A nanobody against magnesium-dependent phosphatase-1

The target was magnesium-dependent phosphatase-1 from Candida auris.

Target sequence: MWPKAIVLDLDYTIWPCWCDTHLSLPLSKALKTGIEDGRGFKLYLFDDVSSIVKLLSNSGVILIAASRTARPDIAEKLLTLFHIDDKPLISFFRSLQWGQGSKINHVEKAACELHIEEELRRGDVILFDDEARNRDVEEVNCYFFKINQNEGLTFPVFNEALEVWRKSRFGCL

Starting nanobody, numbered sequentially along the chain: QVQLVESGGGLVQAEGSLRLSCLVSGDIPEYYIMGWYRQAPGKQREFVARILPLGNIQYADSVRGRFTISKDNSKKTLYLQMGSLQPEDTAVYYCRLLTVDEYWGQGTQVTVSS

Here is the predicted structure of the unmutated complex.
Amino acid sequence: MWPKAIVLDLDYTIWPCWCDTHLSLPLSKALKTGIEDGRGFKLYLFDDVSSIVKLLSNSGVILIAASRTARPDIAEKLLTLFHIDDKPLISFFRSLQWGQGSKINHVEKAACELHIEEELRRGDVILFDDEARNRDVEEVNCYFFKINQNEGLTFPVFNEALEVWRKSRFGCL
Amino acid sequence: QVQLVESGGGLVQAEGSLRLSCLVSGDIPEYYIMGWYRQAPGKQREFVARILPLGNIQYADSVRGRFTISKDNSKKTLYLQMGSLQPEDTAVYYCRLLTVDEYWGQGTQVTVSS
Repeated sequence: MWPKAIVLDLDYTIWPCWCDTHLSLPLSKALKTGIEDGRGFKLYLFDDVSSIVKLLSNSGVILIAASRTARPDIAEKLLTLFHIDDKPLISFFRSLQWGQGSKINHVEKAACELHIEEELRRGDVILFDDEARNRDVEEVNCYFFKINQNEGLTFPVFNEALEVWRKSRFGCL
Repeated sequence: QVQLVESGGGLVQAEGSLRLSCLVSGDIPEYYIMGWYRQAPGKQREFVARILPLGNIQYADSVRGRFTISKDNSKKTLYLQMGSLQPEDTAVYYCRLLTVDEYWGQGTQVTVSS
């Protein structure tokens, strides 16, 4: 059983930086899987992210990006430069939510745009985010699982989150 | 080499309608974002609407329900149908294409009088 949608925070959830302060323009692809900034800093997705995103896409889960970054232009550029196989990472997302307001607003706007408000109300939307303050999305029935910023989104955390979500929604299924 | 050329701007009375077009020349890769931004005098450029690679559409709150973005892949053209126009919509409107590179058109002026 899969949730209708998964919302992913970006900084320190899928890549190990704050894209608005840690990167210098211009940005370019570097080697097979990385990004290089204007000062030669190399950035990679956290190790499991590409495989998790591909799994979710193949399972029909709607992916939503949500970030409070002050530089959504840089975040968008990173999403276009990172690739999973031959596809840019941005092609896996159906909504991009920007703005320095609450993640509740991000989740509700995405649900409205994607016509999944009922699924949100039923608890079929999950947020992965490295910041504990974003647990407030539970006020709108979005599930929240905290990410360790040193590891990002990993298979152990992802699989445990799905187990907890399944048990909560469907009992011991 | 990709180039974007906007057209369709002009002077219109409040509550009127305009349709903007953005013609794309050159080779476009399979995955990209296209969208519209606008810049009013003395303000920063702001997001209006975009189409994501999977076809999902997003609008700024200020235009939701009044503007419709669309594209015609066979004509390599992005459209913005603007309805219920208000003086606050007065701006230069820019077409944007984002791939691994970012492309902007030169803009088209939209002026809404009361």

None of these nanobodies was made or assayed, and all structures and effects on binding are computed predictions.

The first candidate carried D101K in CDR3 and was expected to leave affinity essentially unchanged. The binder's Asp101 had only grazed the target's Lys77, and the lysine replacing it found no lasting partner. Nearby, the binder's Glu102 gained a salt bridge to Lys77, while its Val100 lost a backbone hydrogen bond to the same residue. The gain and the loss may have offset each other. The starting nanobody remained the best design so far.

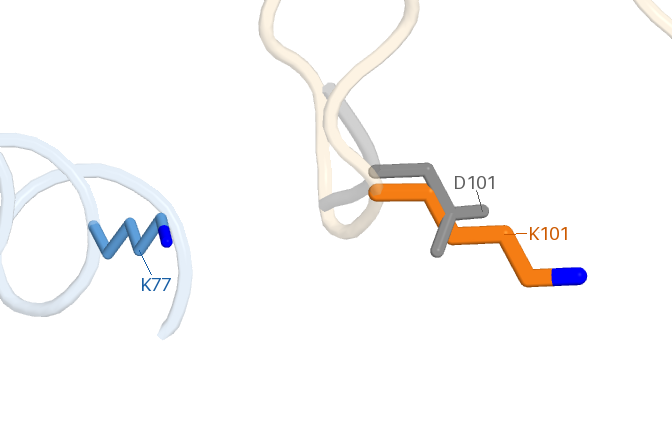
D101K beside the target's Lys77, with the old side chain in gray, the new one in orange and target residues in blue. Here and below, any dashes link polar atoms that lie close in one sampled model; the text goes by what most predictions agree on, which may be fewer bonds.

Y31L, in CDR1, was expected to reduce affinity sharply. The binder's Tyr31 had rested against Lys87 and Pro88 in a target loop and Ser91 in the adjoining helix. With leucine, the complex could not be modelled with confidence. A flat aromatic ring suits a proline and the hydrocarbon stem of a lysine, and a shorter, branched side chain may have been unable to cover them. Tyrosine was retained.

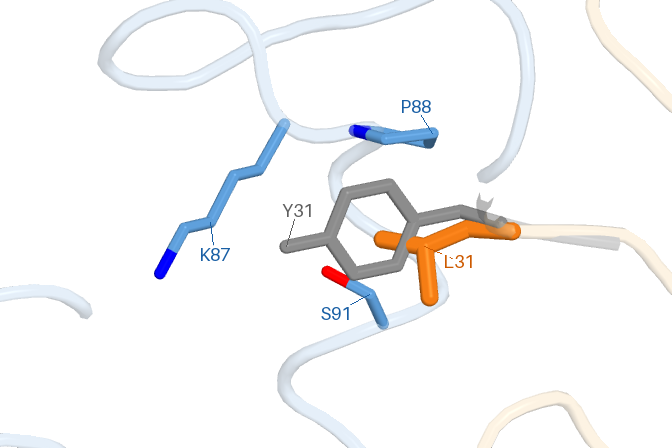
Y31L with the target's Lys87, Pro88 and Ser91.

For P53R, in CDR2, the expectation was a large loss of affinity. The binder's Pro53 had sat against the target's Ser91, and the arginine variant gave no reliable binding arrangement. Proline is compact and restricts the backbone, so a long, charged replacement could have crowded the contact or loosened the loop. The mutation was discarded.

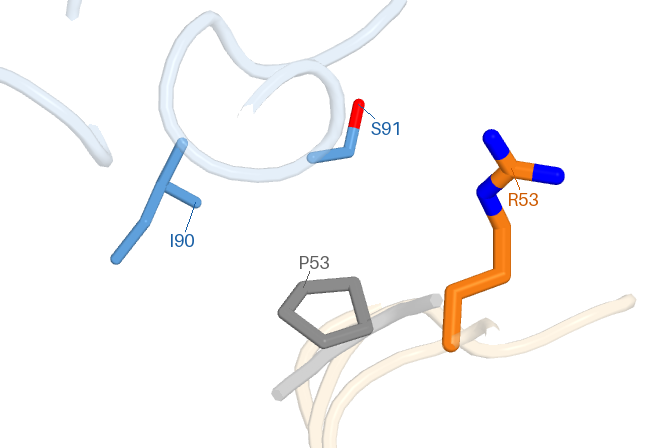
P53R near the target's Ile90 and Ser91.

The candidate with T99F in CDR3 was expected to have much lower affinity. The backbone of the binder's Thr99 had formed a hydrogen bond to Thr80 on a target helix. Phenylalanine only brushed that residue, and the neighboring Val100 lost its packing against the target's Leu81. The bulky ring probably shifted this stretch of CDR3, which would explain how a side-chain change cost a backbone interaction. Threonine stayed.

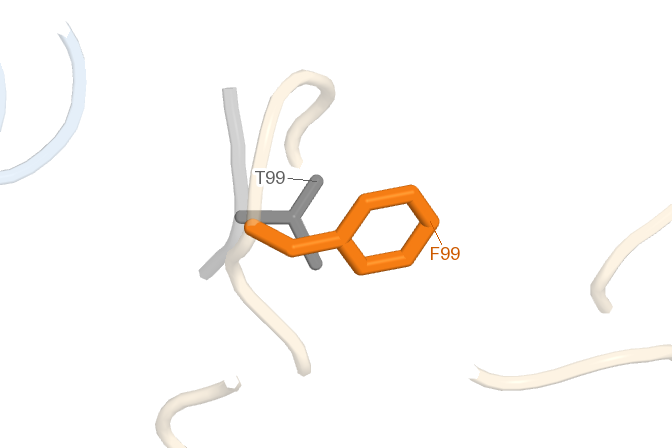
T99F, with no target residue near enough to be drawn.

Y31W put tryptophan into CDR1 and was expected to reduce affinity severely. In place of the tyrosine's fit against the target's Lys87, Pro88 and Ser91, there was no dependable model of the complex. Aromatic character alone was apparently insufficient. Taken with the leucine result, this suggested a need for tyrosine's particular size and shape, or perhaps its hydroxyl group, and Tyr31 was kept.

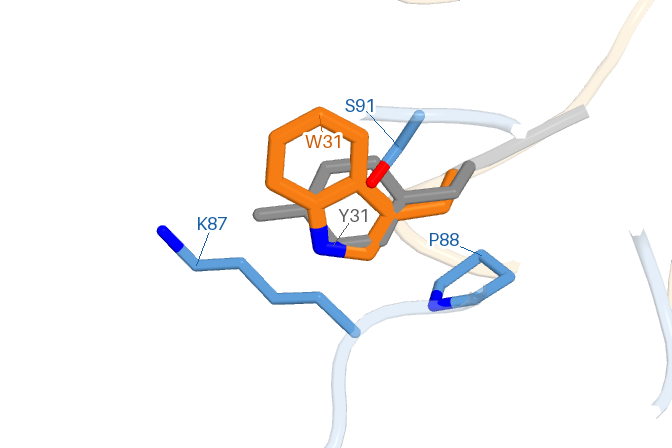
Y31W with the target's Lys87, Pro88 and Ser91.

A steep fall in affinity was expected from P53I. Isoleucine is nonpolar and much shorter than arginine, yet it too left the nanobody's placement uncertain, where proline had lain against the target's Ser91. Charge and length therefore seemed unlikely to be the whole problem at this position, and the loss of proline's ring was a plausible common cause. The starting sequence was still the best design so far.

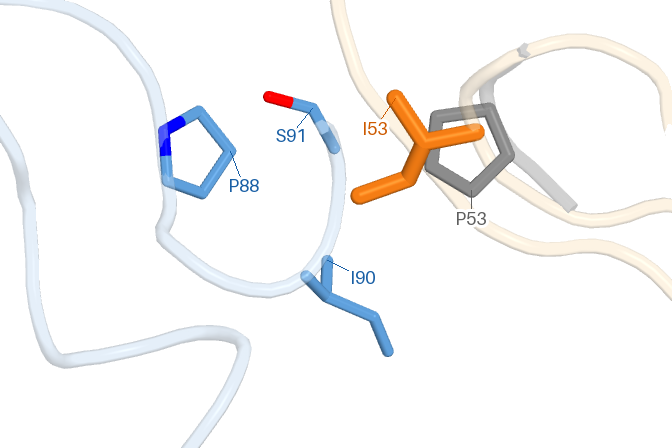
P53I, laid onto the earlier design's pose, near the target's Pro88, Ile90 and Ser91.

V100E, in CDR3, was expected to enhance affinity greatly. The binder's Val100 had packed against the target's Leu81 and made a backbone hydrogen bond to Lys77. Glutamate preserved both interactions and also reached Lys29 on a target strand, packing against it and forming a salt bridge. Its methylene groups could evidently stand in for valine's nonpolar surface while carrying a negative charge out to the lysine, which likely accounted for the gain. This candidate became the best design so far.

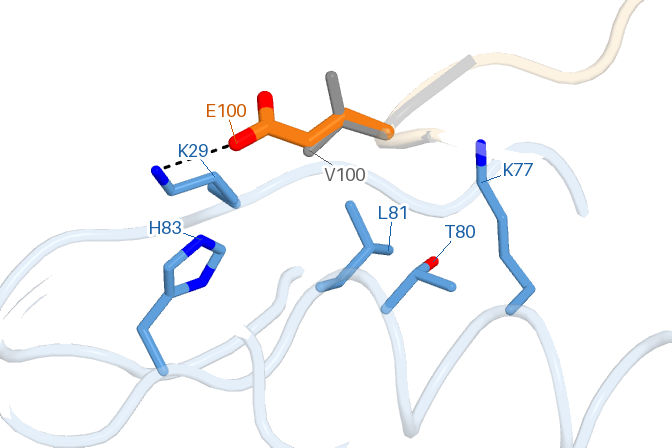
V100E among the target's Lys29, Lys77, Thr80, Leu81 and His83.

Adding N56D in CDR2 made no appreciable difference to the expected affinity. The binder's Asn56 had packed against Arg94 in a target loop, and aspartate kept that contact while adding a salt bridge. The binder's Glu100 also picked up packing against the target's His83. A charged group must shed some water to pair with another, and that cost may have cancelled the benefit here. The mutation was not carried forward.

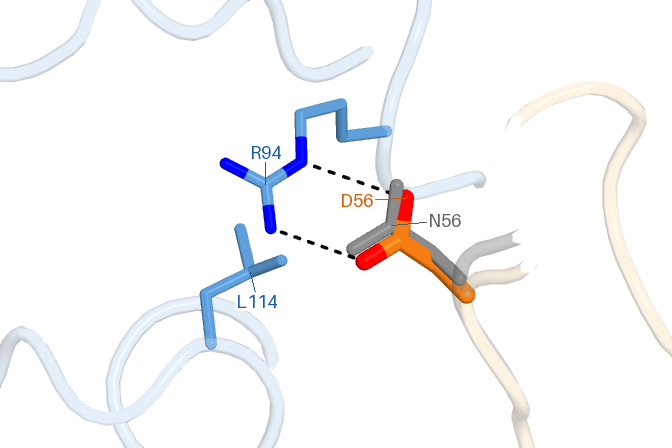
N56D near the target's Arg94 and Leu114.

L54I, also in CDR2, was expected to reduce affinity substantially. The binder's Leu54 had spanned the target's Ser91 and Arg94, whereas isoleucine held only Arg94. A new hydrogen bond from the binder's Asn56 to the backbone of Arg94 did not compensate. The two side chains have the same composition, but isoleucine branches closer to the backbone, and that shape probably could not bridge both target residues. Leucine was kept.

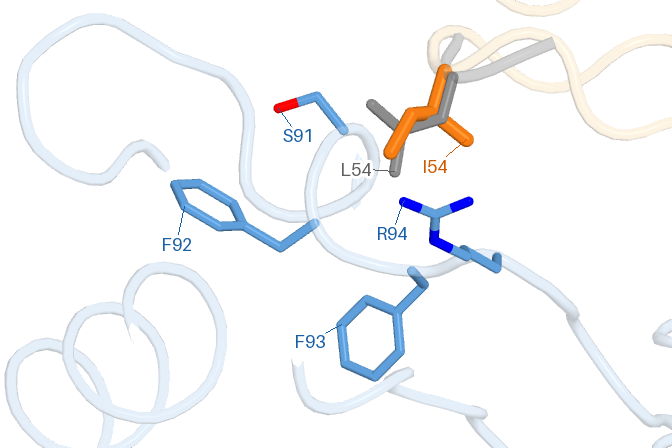
L54I beside the target's Ser91, Phe92, Phe93 and Arg94.

With I33L in CDR1, affinity was expected to rise. The binder's residue 33 packed against the target's helical Ile90 both before and after the mutation, so the contacts did not explain the difference. Leucine may simply have fitted this nonpolar spot with less strain. The candidate, now carrying V100E and I33L, became the best design so far.

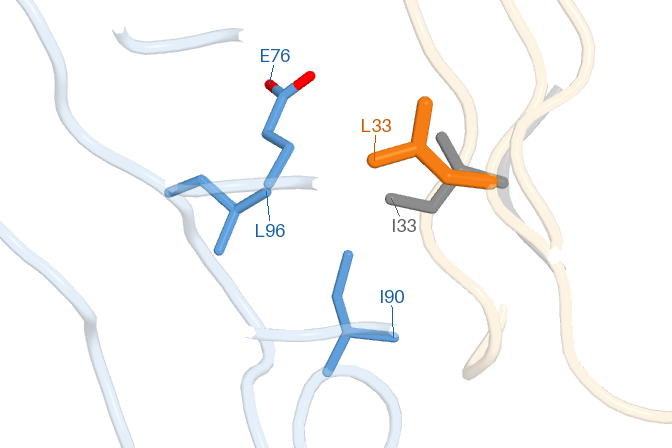
I33L with the target's Glu76, Ile90 and Leu96.

Y59I, in CDR2, was expected to have little effect on affinity. The binder's Tyr59 had made only glancing contact with the target's Lys109, and isoleucine made no persistent contact at all. The position seemed to lie at the margin of the interface, where removing a ring cost little. The best design so far was unchanged.

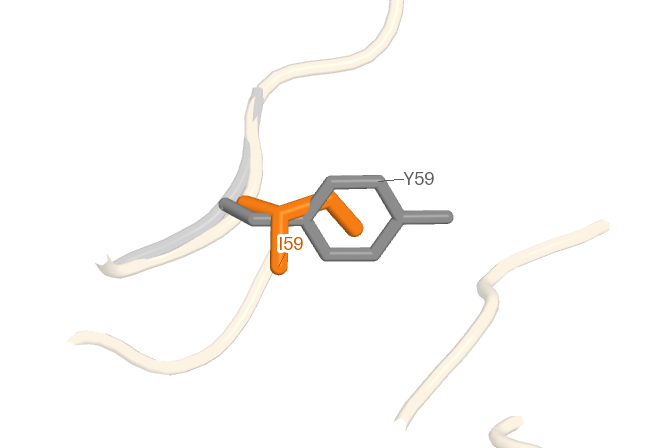
Y59I, which had no target residue close enough to show.

The charge reversal R96E, in CDR3, was expected to reduce affinity markedly. The binder's Arg96 had formed a salt bridge with Glu76 on a target helix. Glutamate had no stable contact with the target, and the binder's Leu33 also lost its packing against Ile90. An acid facing Glu76, with the target's Asp73 nearby, probably turned attraction into repulsion and disturbed the neighboring fit. Arginine was retained.

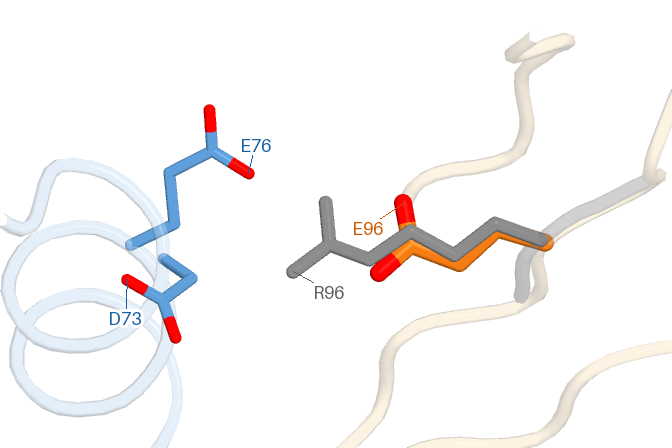
R96E near the target's Asp73 and Glu76.

Much weaker affinity was expected of the candidate bearing E100F. Like the binder's Glu100, phenylalanine packed against the target's Lys29 and Leu81, and it touched His83 as well. However, the salt bridge to Lys29 and the backbone hydrogen bond to Lys77 both disappeared. Extra nonpolar contact apparently could not replace these polar interactions, consistent with glutamate's earlier advantage over valine. Glu100 stayed.

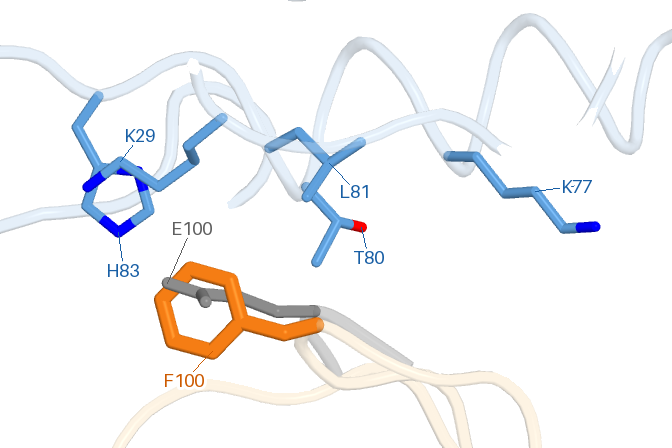
E100F among the target's Lys29, Lys77, Thr80, Leu81 and His83.

P53N was expected to reduce affinity heavily. In the best design so far, the binder's Pro53 lay against the target's Ile90 as well as Ser91, but asparagine yielded no trustworthy model of the complex. Charged, nonpolar and small polar replacements had now all behaved alike, which supported the inference that proline's ring or its backbone constraint was what mattered. Proline was kept.

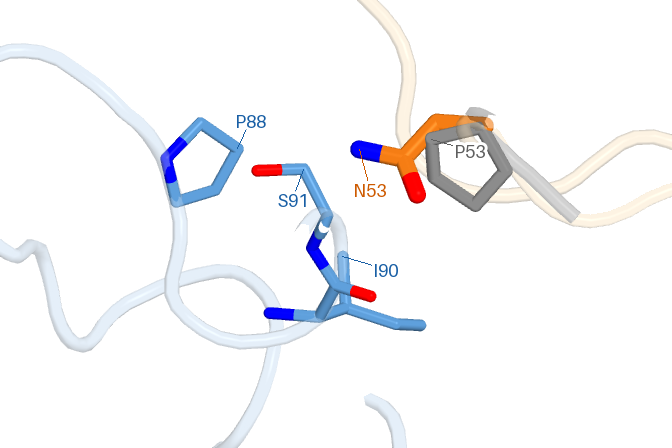
P53N, overlaid on the earlier design's pose, near the target's Pro88, Ile90 and Ser91.

N56Y, in CDR2, was expected to lower affinity. By this stage the binder's Asn56 both packed against the target's Arg94 and hydrogen-bonded to it. Tyrosine did the same, but the binder's Leu54 lost its own contact with that arginine. The ring may have drawn Arg94 away from the leucine, something the small aspartate had not done. The mutation was set aside.

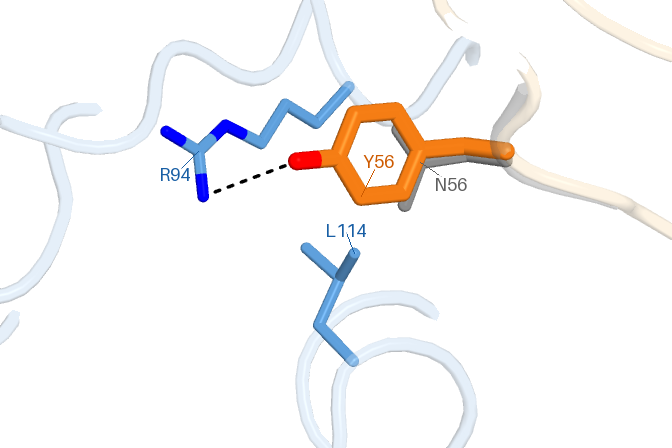
N56Y near the target's Arg94 and Leu114.

The best design overall combined I33L and V100E and was expected to have far higher affinity than the starting nanobody. Its interface was modelled with confidence.

Final sequence: QVQLVESGGGLVQAEGSLRLSCLVSGDIPEYYLMGWYRQAPGKQREFVARILPLGNIQYADSVRGRFTISKDNSKKTLYLQMGSLQPEDTAVYYCRLLTEDEYWGQGTQVTVSS

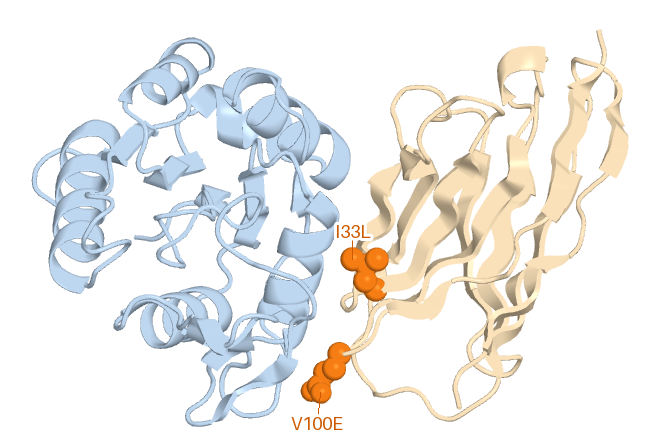
The final complex, with the target in pale blue, the nanobody in pale orange and the side chains changed by I33L and V100E as orange spheres.

For this target, the predictions favored complementary charges in CDR3: glutamate at binder position 100, pairing with the target's Lys29 while packing on Leu81, and arginine at 96, facing the target's Glu76. The binder's Arg50 also paired with Glu76, its Gln58 hydrogen-bonded to the target's Ser95, Leu96 and Glu113, and its Leu52 and Leu98 supplied packing, although none of these was varied.

Along the target's stretch from Lys87 to Arg94, the predictions favored exact shape, with tyrosine at binder position 31, leucine at 33 and 54, and proline at 53. Position 56 did best with a small polar or acidic side chain, while 59 and 101 tolerated the changes tried. The models argued against replacing Pro53 or Tyr31, using isoleucine at 54, placing an acid at 96, or introducing aromatic bulk at 56, 99 or 100, where it came at the expense of existing contacts.